The target is a putative gamma-glutamylcyclotransferase from Coccomyxa, or possibly one domain of it: MSNVFVYGTLMAEEVVDVLIRRQPKKVPARVQGYRRHRIKGFVFPAIVPTSDTHEVPGLMLFGLTDREMAVFDEFEGDEYYKTEVRPKLEDGSAAHASIYVWQDSARHLLYGEWDYMDWRQKHLSDYLKMCGLFKDEVEAALGVNNRPYTHGHAVEDTHREDKAAEELIKEH

The starting design is an 84-residue minibinder: MTEEEKIIYKLLVEALEKAEDKTLEEIAELAKEFIKSIKSLNLELSFDTLLKLAKIIMEEENFGSSKKRHKFFIAAYKIAEEEE

This is the structural model for those sequences.
Amino acid sequence: MSNVFVYGTLMAEEVVDVLIRRQPKKVPARVQGYRRHRIKGFVFPAIVPTSDTHEVPGLMLFGLTDREMAVFDEFEGDEYYKTEVRPKLEDGSAAHASIYVWQDSARHLLYGEWDYMDWRQKHLSDYLKMCGLFKDEVEAALGVNNRPYTHGHAVEDTHREDKAAEELIKEH
Amino acid sequence: MTEEEKIIYKLLVEALEKAEDKTLEEIAELAKEFIKSIKSLNLELSFDTLLKLAKIIMEEENFGSSKKRHKFFIAAYKIAEEEE
Repeated sequence: MSNVFVYGTLMAEEVVDVLIRRQPKKVPARVQGYRRHRIKGFVFPAIVPTSDTHEVPGLMLFGLTDREMAVFDEFEGDEYYKTEVRPKLEDGSAAHASIYVWQDSARHLLYGEWDYMDWRQKHLSDYLKMCGLFKDEVEAALGVNNRPYTHGHAVEDTHREDKAAEELIKEH
Repeated sequence: MTEEEKIIYKLLVEALEKAEDKTLEEIAELAKEFIKSIKSLNLELSFDTLLKLAKIIMEEENFGSSKKRHKFFIAAYKIAEEEE
């Protein structure tokens, strides 16, 4: 079980629900010594360490399973590295958590300040649809390792409209 | 699919194949090239059409290894939105 501090699109309950089909316990939190930026070409943000005491607001998510953390790791991808921080909670306490920090080698893509409410207003609905595509891909990949049929345990799946699409493509 | 959608589909498949194992910067460039190709053929691409075609591609077994395809769609979405 792991705690994670989220500062970007994972602050949206809707995104978390698409990715892991559950809402972890969550509370407001802040990390100091970081800045949250926009990324050229994308609508999701990045966080990087800074030499000042700038604070980034976000959420502490508690008690993620190893499988749920693996989904988040895949969702963030290799432009981020995972490290440990101690976000400060509203009651003044601090807790250990993982955070996804942008790779220093890609800092040149970062600019400005990323605003959660602005992103939510403009992009959440469409972003959720794109998160759904990711989740379908991840479930297919993880499902290979957990296929219903292995060594005599079988659960039948039905084909979907993707066969119809393949036939249409082949006709051209 | 319409004839226009079939053309867009082919371009999208080609772009996603190129995007495999690429950095986010390279993926953003490929998304830009994809949108430019659509425009150079005087085709229109709505987000709904992009999502429809993306779902078909993501369910196709021939493209099963890349974990960054959703990043390509996000980049293409951003370019299309910025032009409005």

The site combines the target loop bearing Phe42 and Phe44, an acidic stretch from Glu74 to Glu79, and a helical face including Met130, Leu133 and Phe134. Binder helices 2, 3 and 4 lie against it. All structures and effects here are computed, and none has been confirmed by experiment.

Mutations are always in the binder. Each mutant is compared with the parent sequence, the best design up to that point.

In helix 2, binder Leu24 rests against target Phe42, Phe44, Glu79 and Trp102, Glu25 hydrogen-bonds to target His108, and Ala28 touches target Phe42. What does Leu24Val/Glu25Lys/Ala28Val do to predicted binding?

Result: It weakens. The binder shifts, Val24 no longer reaches target Phe44, and Lys25 lacks the hydrogen bond. Either loss could contribute.

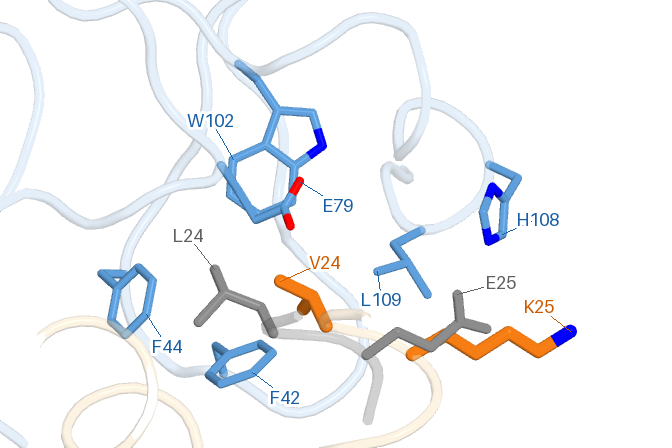
Leu24Val and Glu25Lys near target Phe42, Phe44, Trp102 and His108, with old side chains gray, new ones orange and target residues blue. The close-ups each come from a single predicted structure, whose polar contacts are dashed; the text follows the consensus of the predictions, so the two can differ.

Binder Lys6, in helix 1, has no lasting contact, while Lys67, in helix 4, forms a salt bridge with target Glu74. Does Lys6Leu/Lys67Tyr improve the modelled fit?

Result: No, predicted binding worsens. The binder docks differently, with Tyr67 hydrogen-bonding to target Glu74 and touching Glu137, Val138 and Ala141. A positive charge probably suits this acidic area better.

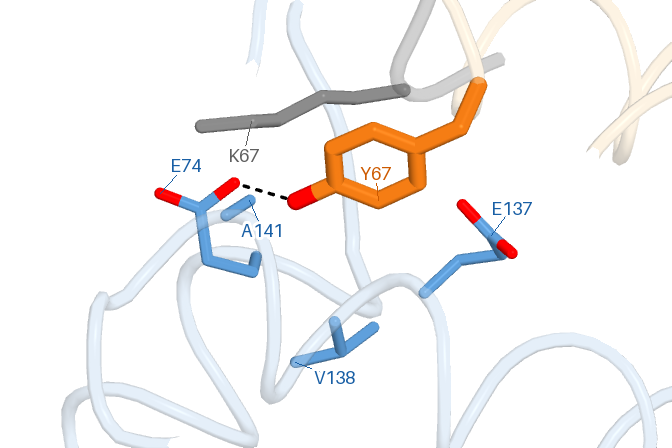
Lys67Tyr with target Glu74, Glu137, Val138 and Ala141.

Binder Glu59, in helix 3, makes no consistent contact, and Phe73, in helix 4, touches target Leu133. Is Glu59Ile/Phe73Tyr a predicted gain, loss or wash?

Result: A gain, and this mutant becomes the parent sequence. Ile59 stays unengaged and Tyr73 still meets target Leu133, so neither offers an obvious explanation. Elsewhere, binder Lys67 gains a salt bridge to target Asp78.

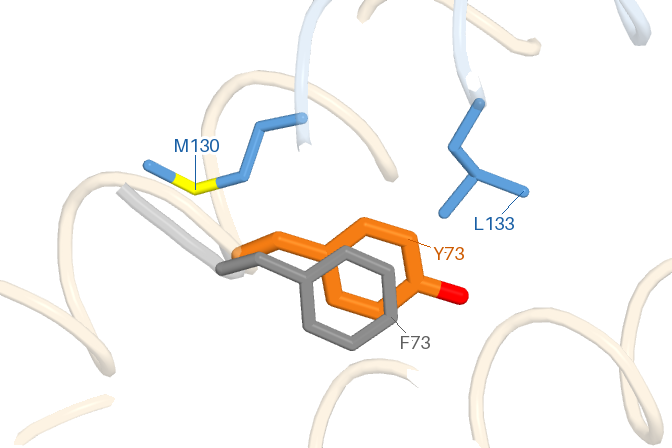
Phe73Tyr with target Met130 and Leu133.

Binder Ile59 has no regular partner, and Arg69, in helix 4, pairs with target Glu137. Should Ile59Gln/Arg69Thr bind more or less avidly than the parent sequence?

Result: About equally, by prediction, so the parent stays. Gln59 grazes target Ala165, and Thr69 hydrogen-bonds to target Glu137, which may substitute for the salt bridge.

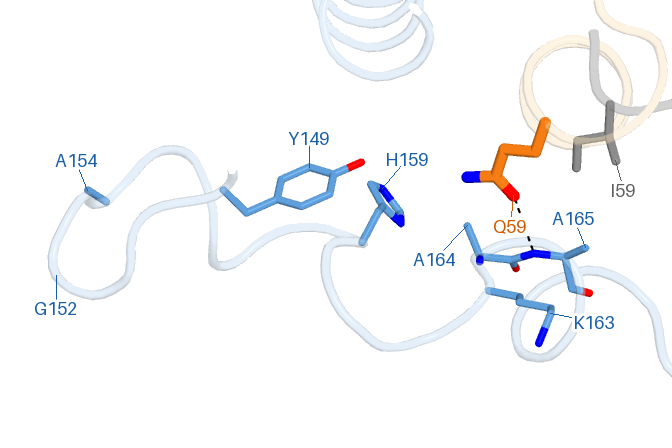
Ile59Gln with target His159, Lys163, Ala164 and Ala165.

Binder Tyr73 touches target Leu133, and Lys78, in helix 4, lies along target Gly41, Phe42 and Val43. How does Tyr73Phe/Lys78Leu affect computed binding?

Result: It becomes weaker. Leu78 keeps the same neighbours and Phe73 adds target Met130, so local packing does not explain the decline. Binder Lys67 does lose its bridge to target Asp78.

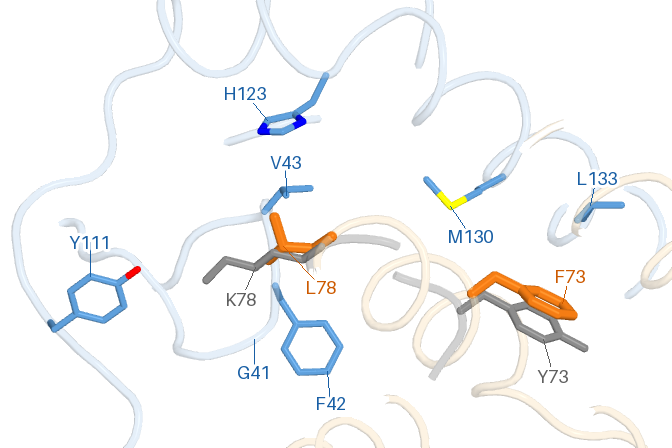
Lys78Leu and Tyr73Phe with target Gly41, Phe42, Val43, Met130 and Leu133.

Binder Lys71, in helix 4, leans on target Phe44 and hydrogen-bonds to the backbone of Phe75. Binder Ile59 is free and Tyr73 meets target Leu133. Does Ile59Met/Lys71Leu/Tyr73Phe improve complementarity?

Result: No, predicted binding is far worse. The binder moves, and none of the new residues holds a contact. Leucine lacks lysine's reach and hydrogen-bonding tip, a plausible part of the cause.

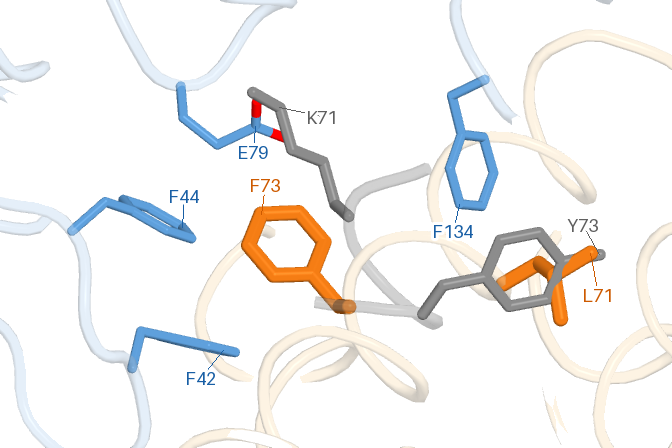
Lys71Leu and Tyr73Phe with target Phe42, Phe44, Glu79 and Phe134, the parent overlaid on the mutant's pose.

Binder Leu24 sits among target Phe42, Phe44 and Trp102, with Ala28 also against Phe42. Is Leu24His/Ala28Arg a gain, loss or wash?

Result: A large predicted loss, with no reliable placement of the binder. A polar ring and a long charged chain probably fit this aromatic patch poorly.

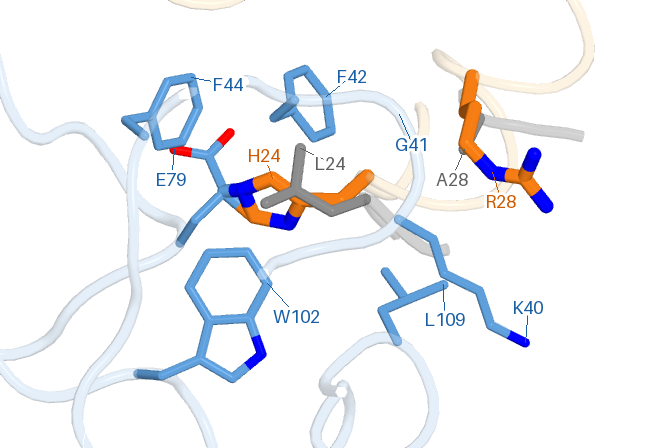
Leu24His and Ala28Arg with target Phe42, Phe44, Glu79 and Trp102.

Binder Ile27, in helix 2, has no stable contact. Arg69 pairs with target Glu137, and neighbouring His70 touches target Phe75, Met130 and Phe134. Is Ile27Phe/Arg69His/His70Val expected to bind more or less avidly?

Result: Much less avidly, and the predicted arrangement is uncertain. The Arg69 bridge proved replaceable earlier, so suspicion falls on the smaller Val70 or on Phe27 disturbing the fold.

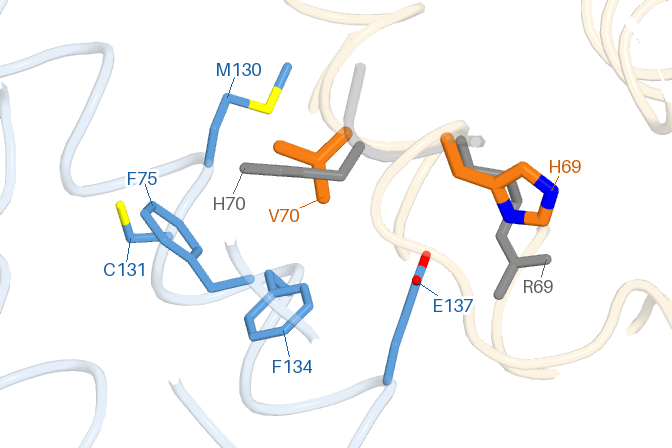
His70Val and Arg69His with target Phe75, Met130, Phe134 and Glu137.

In helix 4, binder Lys68 pairs with target Asp78, Ala75 touches target Phe42, and Glu81 brushes target His123. What follows from Lys68Arg/Ala75Met/Glu81Lys?

Result: Predicted binding is much weaker, despite new links from Arg68 to target Glu79 and from Lys81 to the backbone of target Lys122. The binder shifts and its Ala28 leaves target Phe42, perhaps because Met75 crowds that spot.

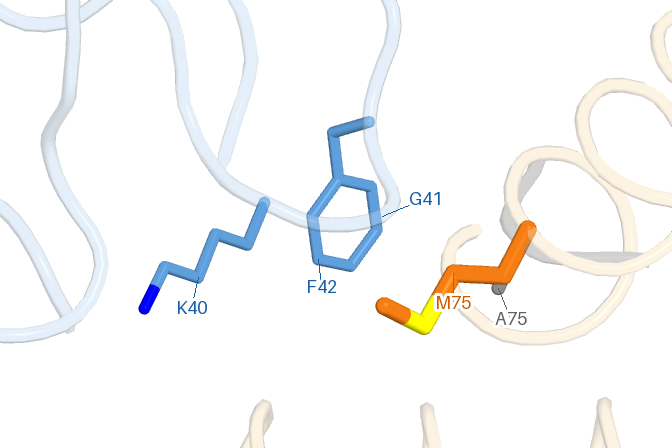
Ala75Met with target Lys40, Gly41 and Phe42, the parent overlaid on the mutant's pose.

Binder Glu25 hydrogen-bonds to target His108, and Ile59 is free. Tyr77, in helix 4, hydrogen-bonds to target His123 and lies against Asp126 and Met130. Does Glu25Asp/Ile59His/Tyr77Phe improve the fit?

Result: No, computed binding drops sharply. His59 only skims target Arg160, and both histidine hydrogen bonds disappear. Asp25 is probably too short, and Phe77 has no hydroxyl to offer.

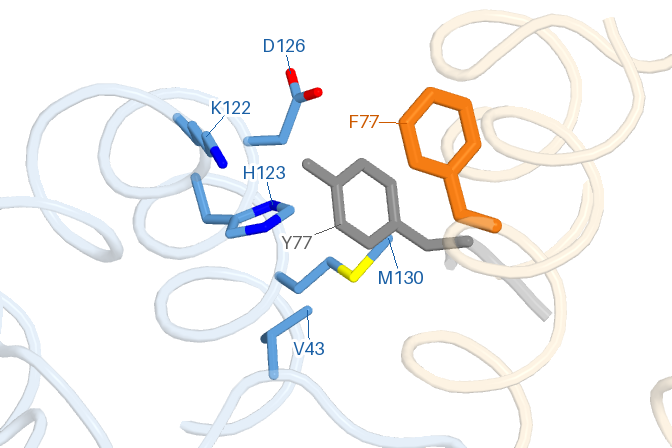
Tyr77Phe with target Val43, His123, Asp126 and Met130.

Binder Lys68 pairs with target Asp78, Lys71 engages target Phe44 and the Phe75 backbone, and Ile74 contacts target Phe42, Phe44 and Met130. Gain, loss or wash for Lys68Val/Lys71Met/Ile74Ala?

Result: A heavy predicted loss, in a different binding orientation. Val68 meets target Phe134, Met71 has no firm partner, and Ala74 keeps only target Phe42. Removing two charges and some hydrophobic bulk probably unseats helix 4.

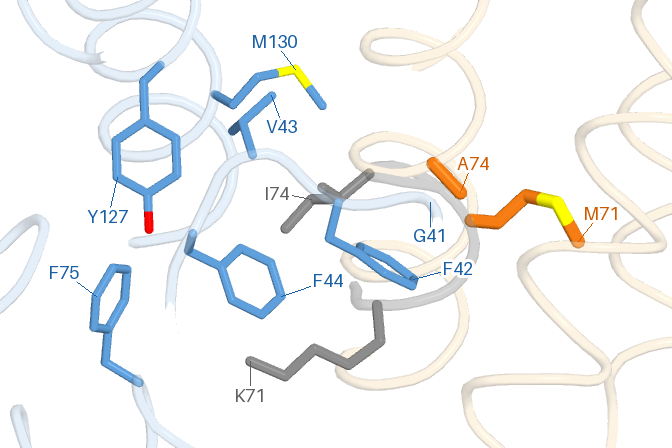
Ile74Ala and Lys71Met with target Phe42, Phe44, Phe75 and Met130.

Binder loop residue Ser66 touches target Glu137, Lys67 bridges target Glu74 and Asp78, and Tyr77 engages target His123, Asp126 and Met130. Does Ser66Asp/Lys67Arg/Tyr77Leu bind more or less avidly in the model?

Result: Less avidly, as modelled. Arg67 retains only target Glu74, while Asp66 and Leu77 fall out of contact. Losing the tyrosine likely matters, and Asp66 may be repelled by nearby acids.

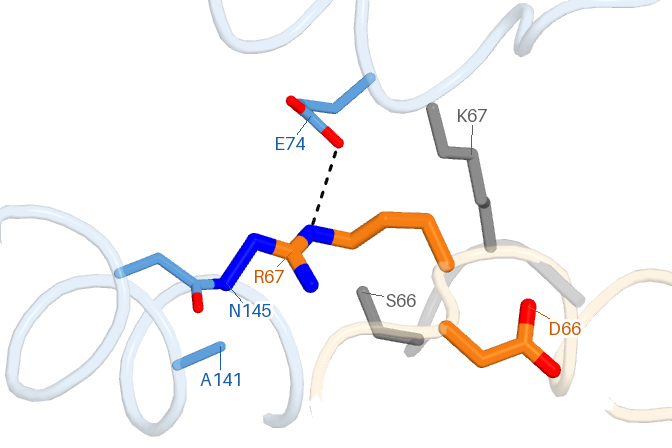
Lys67Arg and Ser66Asp with target Glu74, Ala141 and Asn145, the parent overlaid on the mutant's pose.

Binder Ala28 touches target Phe42, and Glu81 just reaches target His123. What consequence does Ala28Leu/Glu81Asp have?

Result: Predicted binding weakens. Leu28 adds target Gly41 and Asp81 touches nothing, while binder Leu24 and Lys71 lose hydrogen bonds. Extra bulk at 28 may nudge the binder out of place.

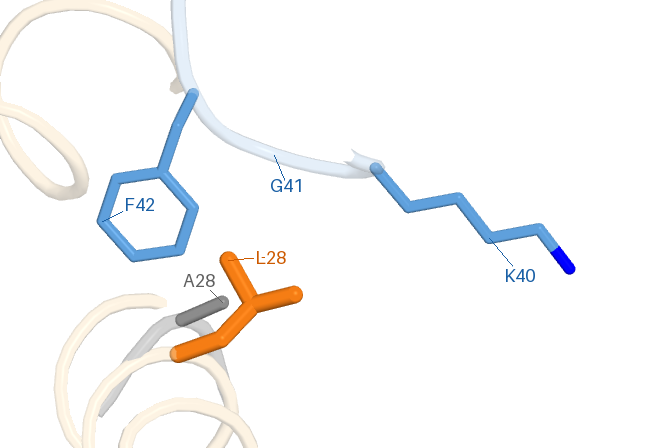
Ala28Leu with target Lys40, Gly41 and Phe42.

Binder Leu24 contacts target Phe42, Phe44, Glu79 and Trp102. His70 meets target Phe75, Met130 and Phe134, and Ile74 meets target Phe42, Phe44 and Met130. Does Leu24Ile/His70Phe/Ile74Val improve complementarity?

Result: Yes, predicted binding improves, making this the parent sequence. Ile24 and Val74 keep those packing partners, while Phe70 adds target Tyr127 and Cys131. Binder Lys71 trades its bond to the target Phe75 backbone for a salt bridge with Glu79. A nonpolar ring plausibly fills the hydrophobic pocket better, though its effect is not isolated.

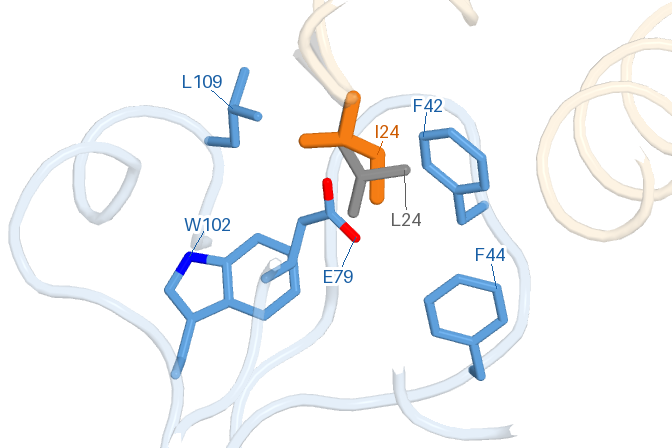
Leu24Ile with target Phe42, Phe44, Glu79, Trp102 and Leu109.

In the binder's loops, Glu44 has no settled contact and Ser65 hydrogen-bonds to target Glu74. Is Glu44Lys/Ser65Ile a gain, loss or wash?

Result: A predicted wash, and the parent is kept. Lys44 remains free. Ile65 nestles against target Glu74, Ala141 and Leu142, perhaps offsetting the lost hydrogen bond.

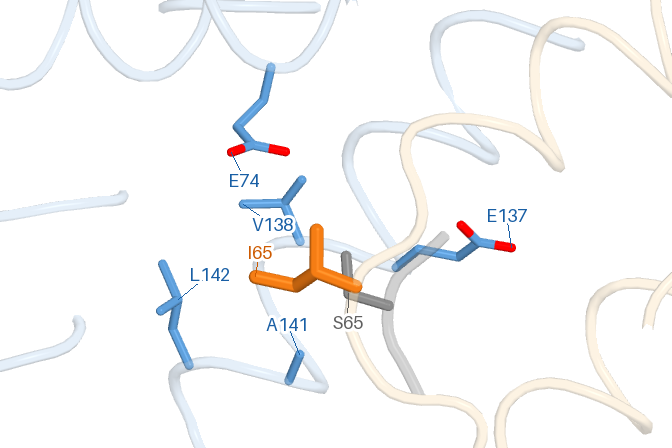
Ser65Ile with target Glu74, Ala141 and Leu142.

Binder Phe47, in helix 3, covers target Asp126, Lys129 and Met130. Phe70 fills the pocket by target Phe75 and Phe134, and Lys78 lines target residues 41 to 43. Should Phe47Lys/Phe70Glu/Lys78Leu bind more or less avidly?

Result: Far less avidly, by prediction. The binder slides, Glu70 keeps only target Phe134, and Leu78 retains its neighbours. Lys47's salt bridge to target Asp126 seems poor compensation for two lost rings and a charge beside a hydrophobic pocket.

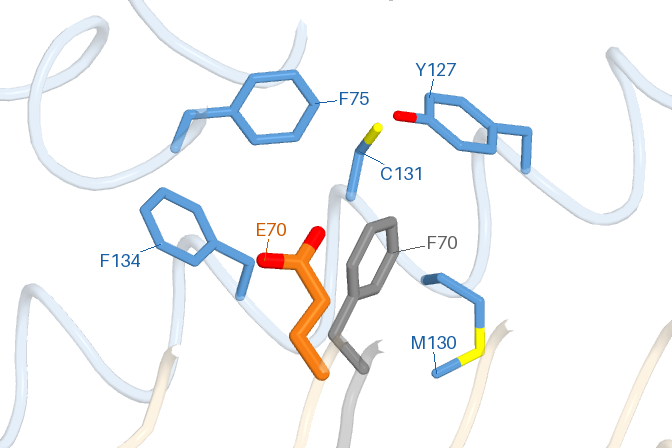
Phe70Glu with target Phe75, Tyr127, Met130, Cys131 and Phe134.

Binder Glu4 and Glu33, in helices 1 and 2, have no persistent target contacts. How does Glu4Asp/Glu33Lys change binding?

Result: Predicted binding is essentially unchanged, so the parent stands. The binder moves somewhat, but both positions remain off the interface, which probably explains the tolerance.

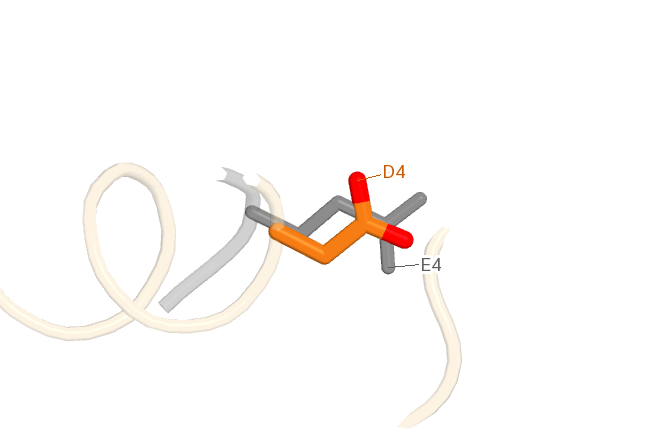
Glu4Asp, with no target residue near enough to draw.

Binder Phe70 occupies the hydrophobic pocket, Ala75 touches target Phe42, and Tyr77 hydrogen-bonds to target His123. Does Phe70Met/Ala75Lys/Tyr77Glu improve the fit?

Result: No, predicted binding is far poorer, and no dependable pose emerges. Losing two aromatic rings, crowding target Phe42 and placing an acid near target Asp126 could all contribute.

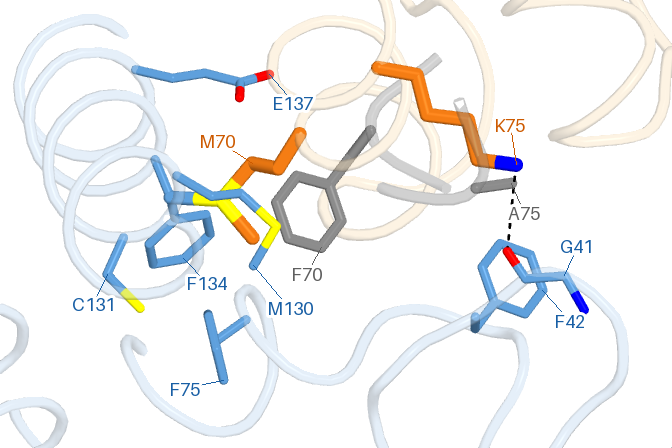
Phe70Met and Ala75Lys with target Phe42, Phe75, Met130 and Phe134.

The best design carries Leu24Ile/Glu59Ile/His70Phe/Phe73Tyr/Ile74Val. Its interface is confidently modelled, and its predicted binding is far better than that of the starting design: MTEEEKIIYKLLVEALEKAEDKTIEEIAELAKEFIKSIKSLNLELSFDTLLKLAKIIMIEENFGSSKKRFKFYVAAYKIAEEEE

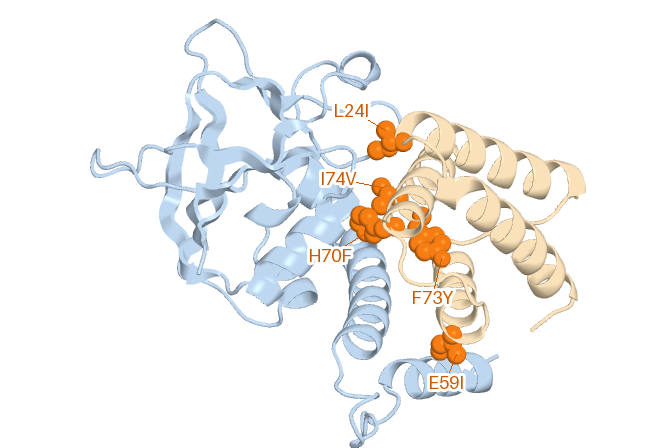
The final complex, with the target pale blue, the binder pale orange and side chains that differ from the start as orange spheres.

Since mutations came in groups, advice on single positions is inferred. The predictions favor a hydrophobic centre: binder Phe70 in the pocket of target Phe75, Tyr127, Met130, Cys131 and Phe134, isoleucine or leucine at 24 against target Phe42, Phe44 and Trp102, and valine or isoleucine at 74. Binder Phe47 covers target Met130, while positions 28 and 75 do best as alanine beside target Phe42.

Around that centre, they favor binder lysines at 67, 68 and 71 facing target Glu74, Asp78 and Glu79, and hydrogen bonds from binder Glu25 and Tyr77 to target His108 and His123. Binder Tyr73 and Lys78 are worth keeping, though the reason is unclear, while 4, 33, 44, 59 and 65 appear tolerant. The models discourage bulk at 28 or 75, charge at 70, nonpolar replacements for Lys71 and any replacement tried for Tyr77.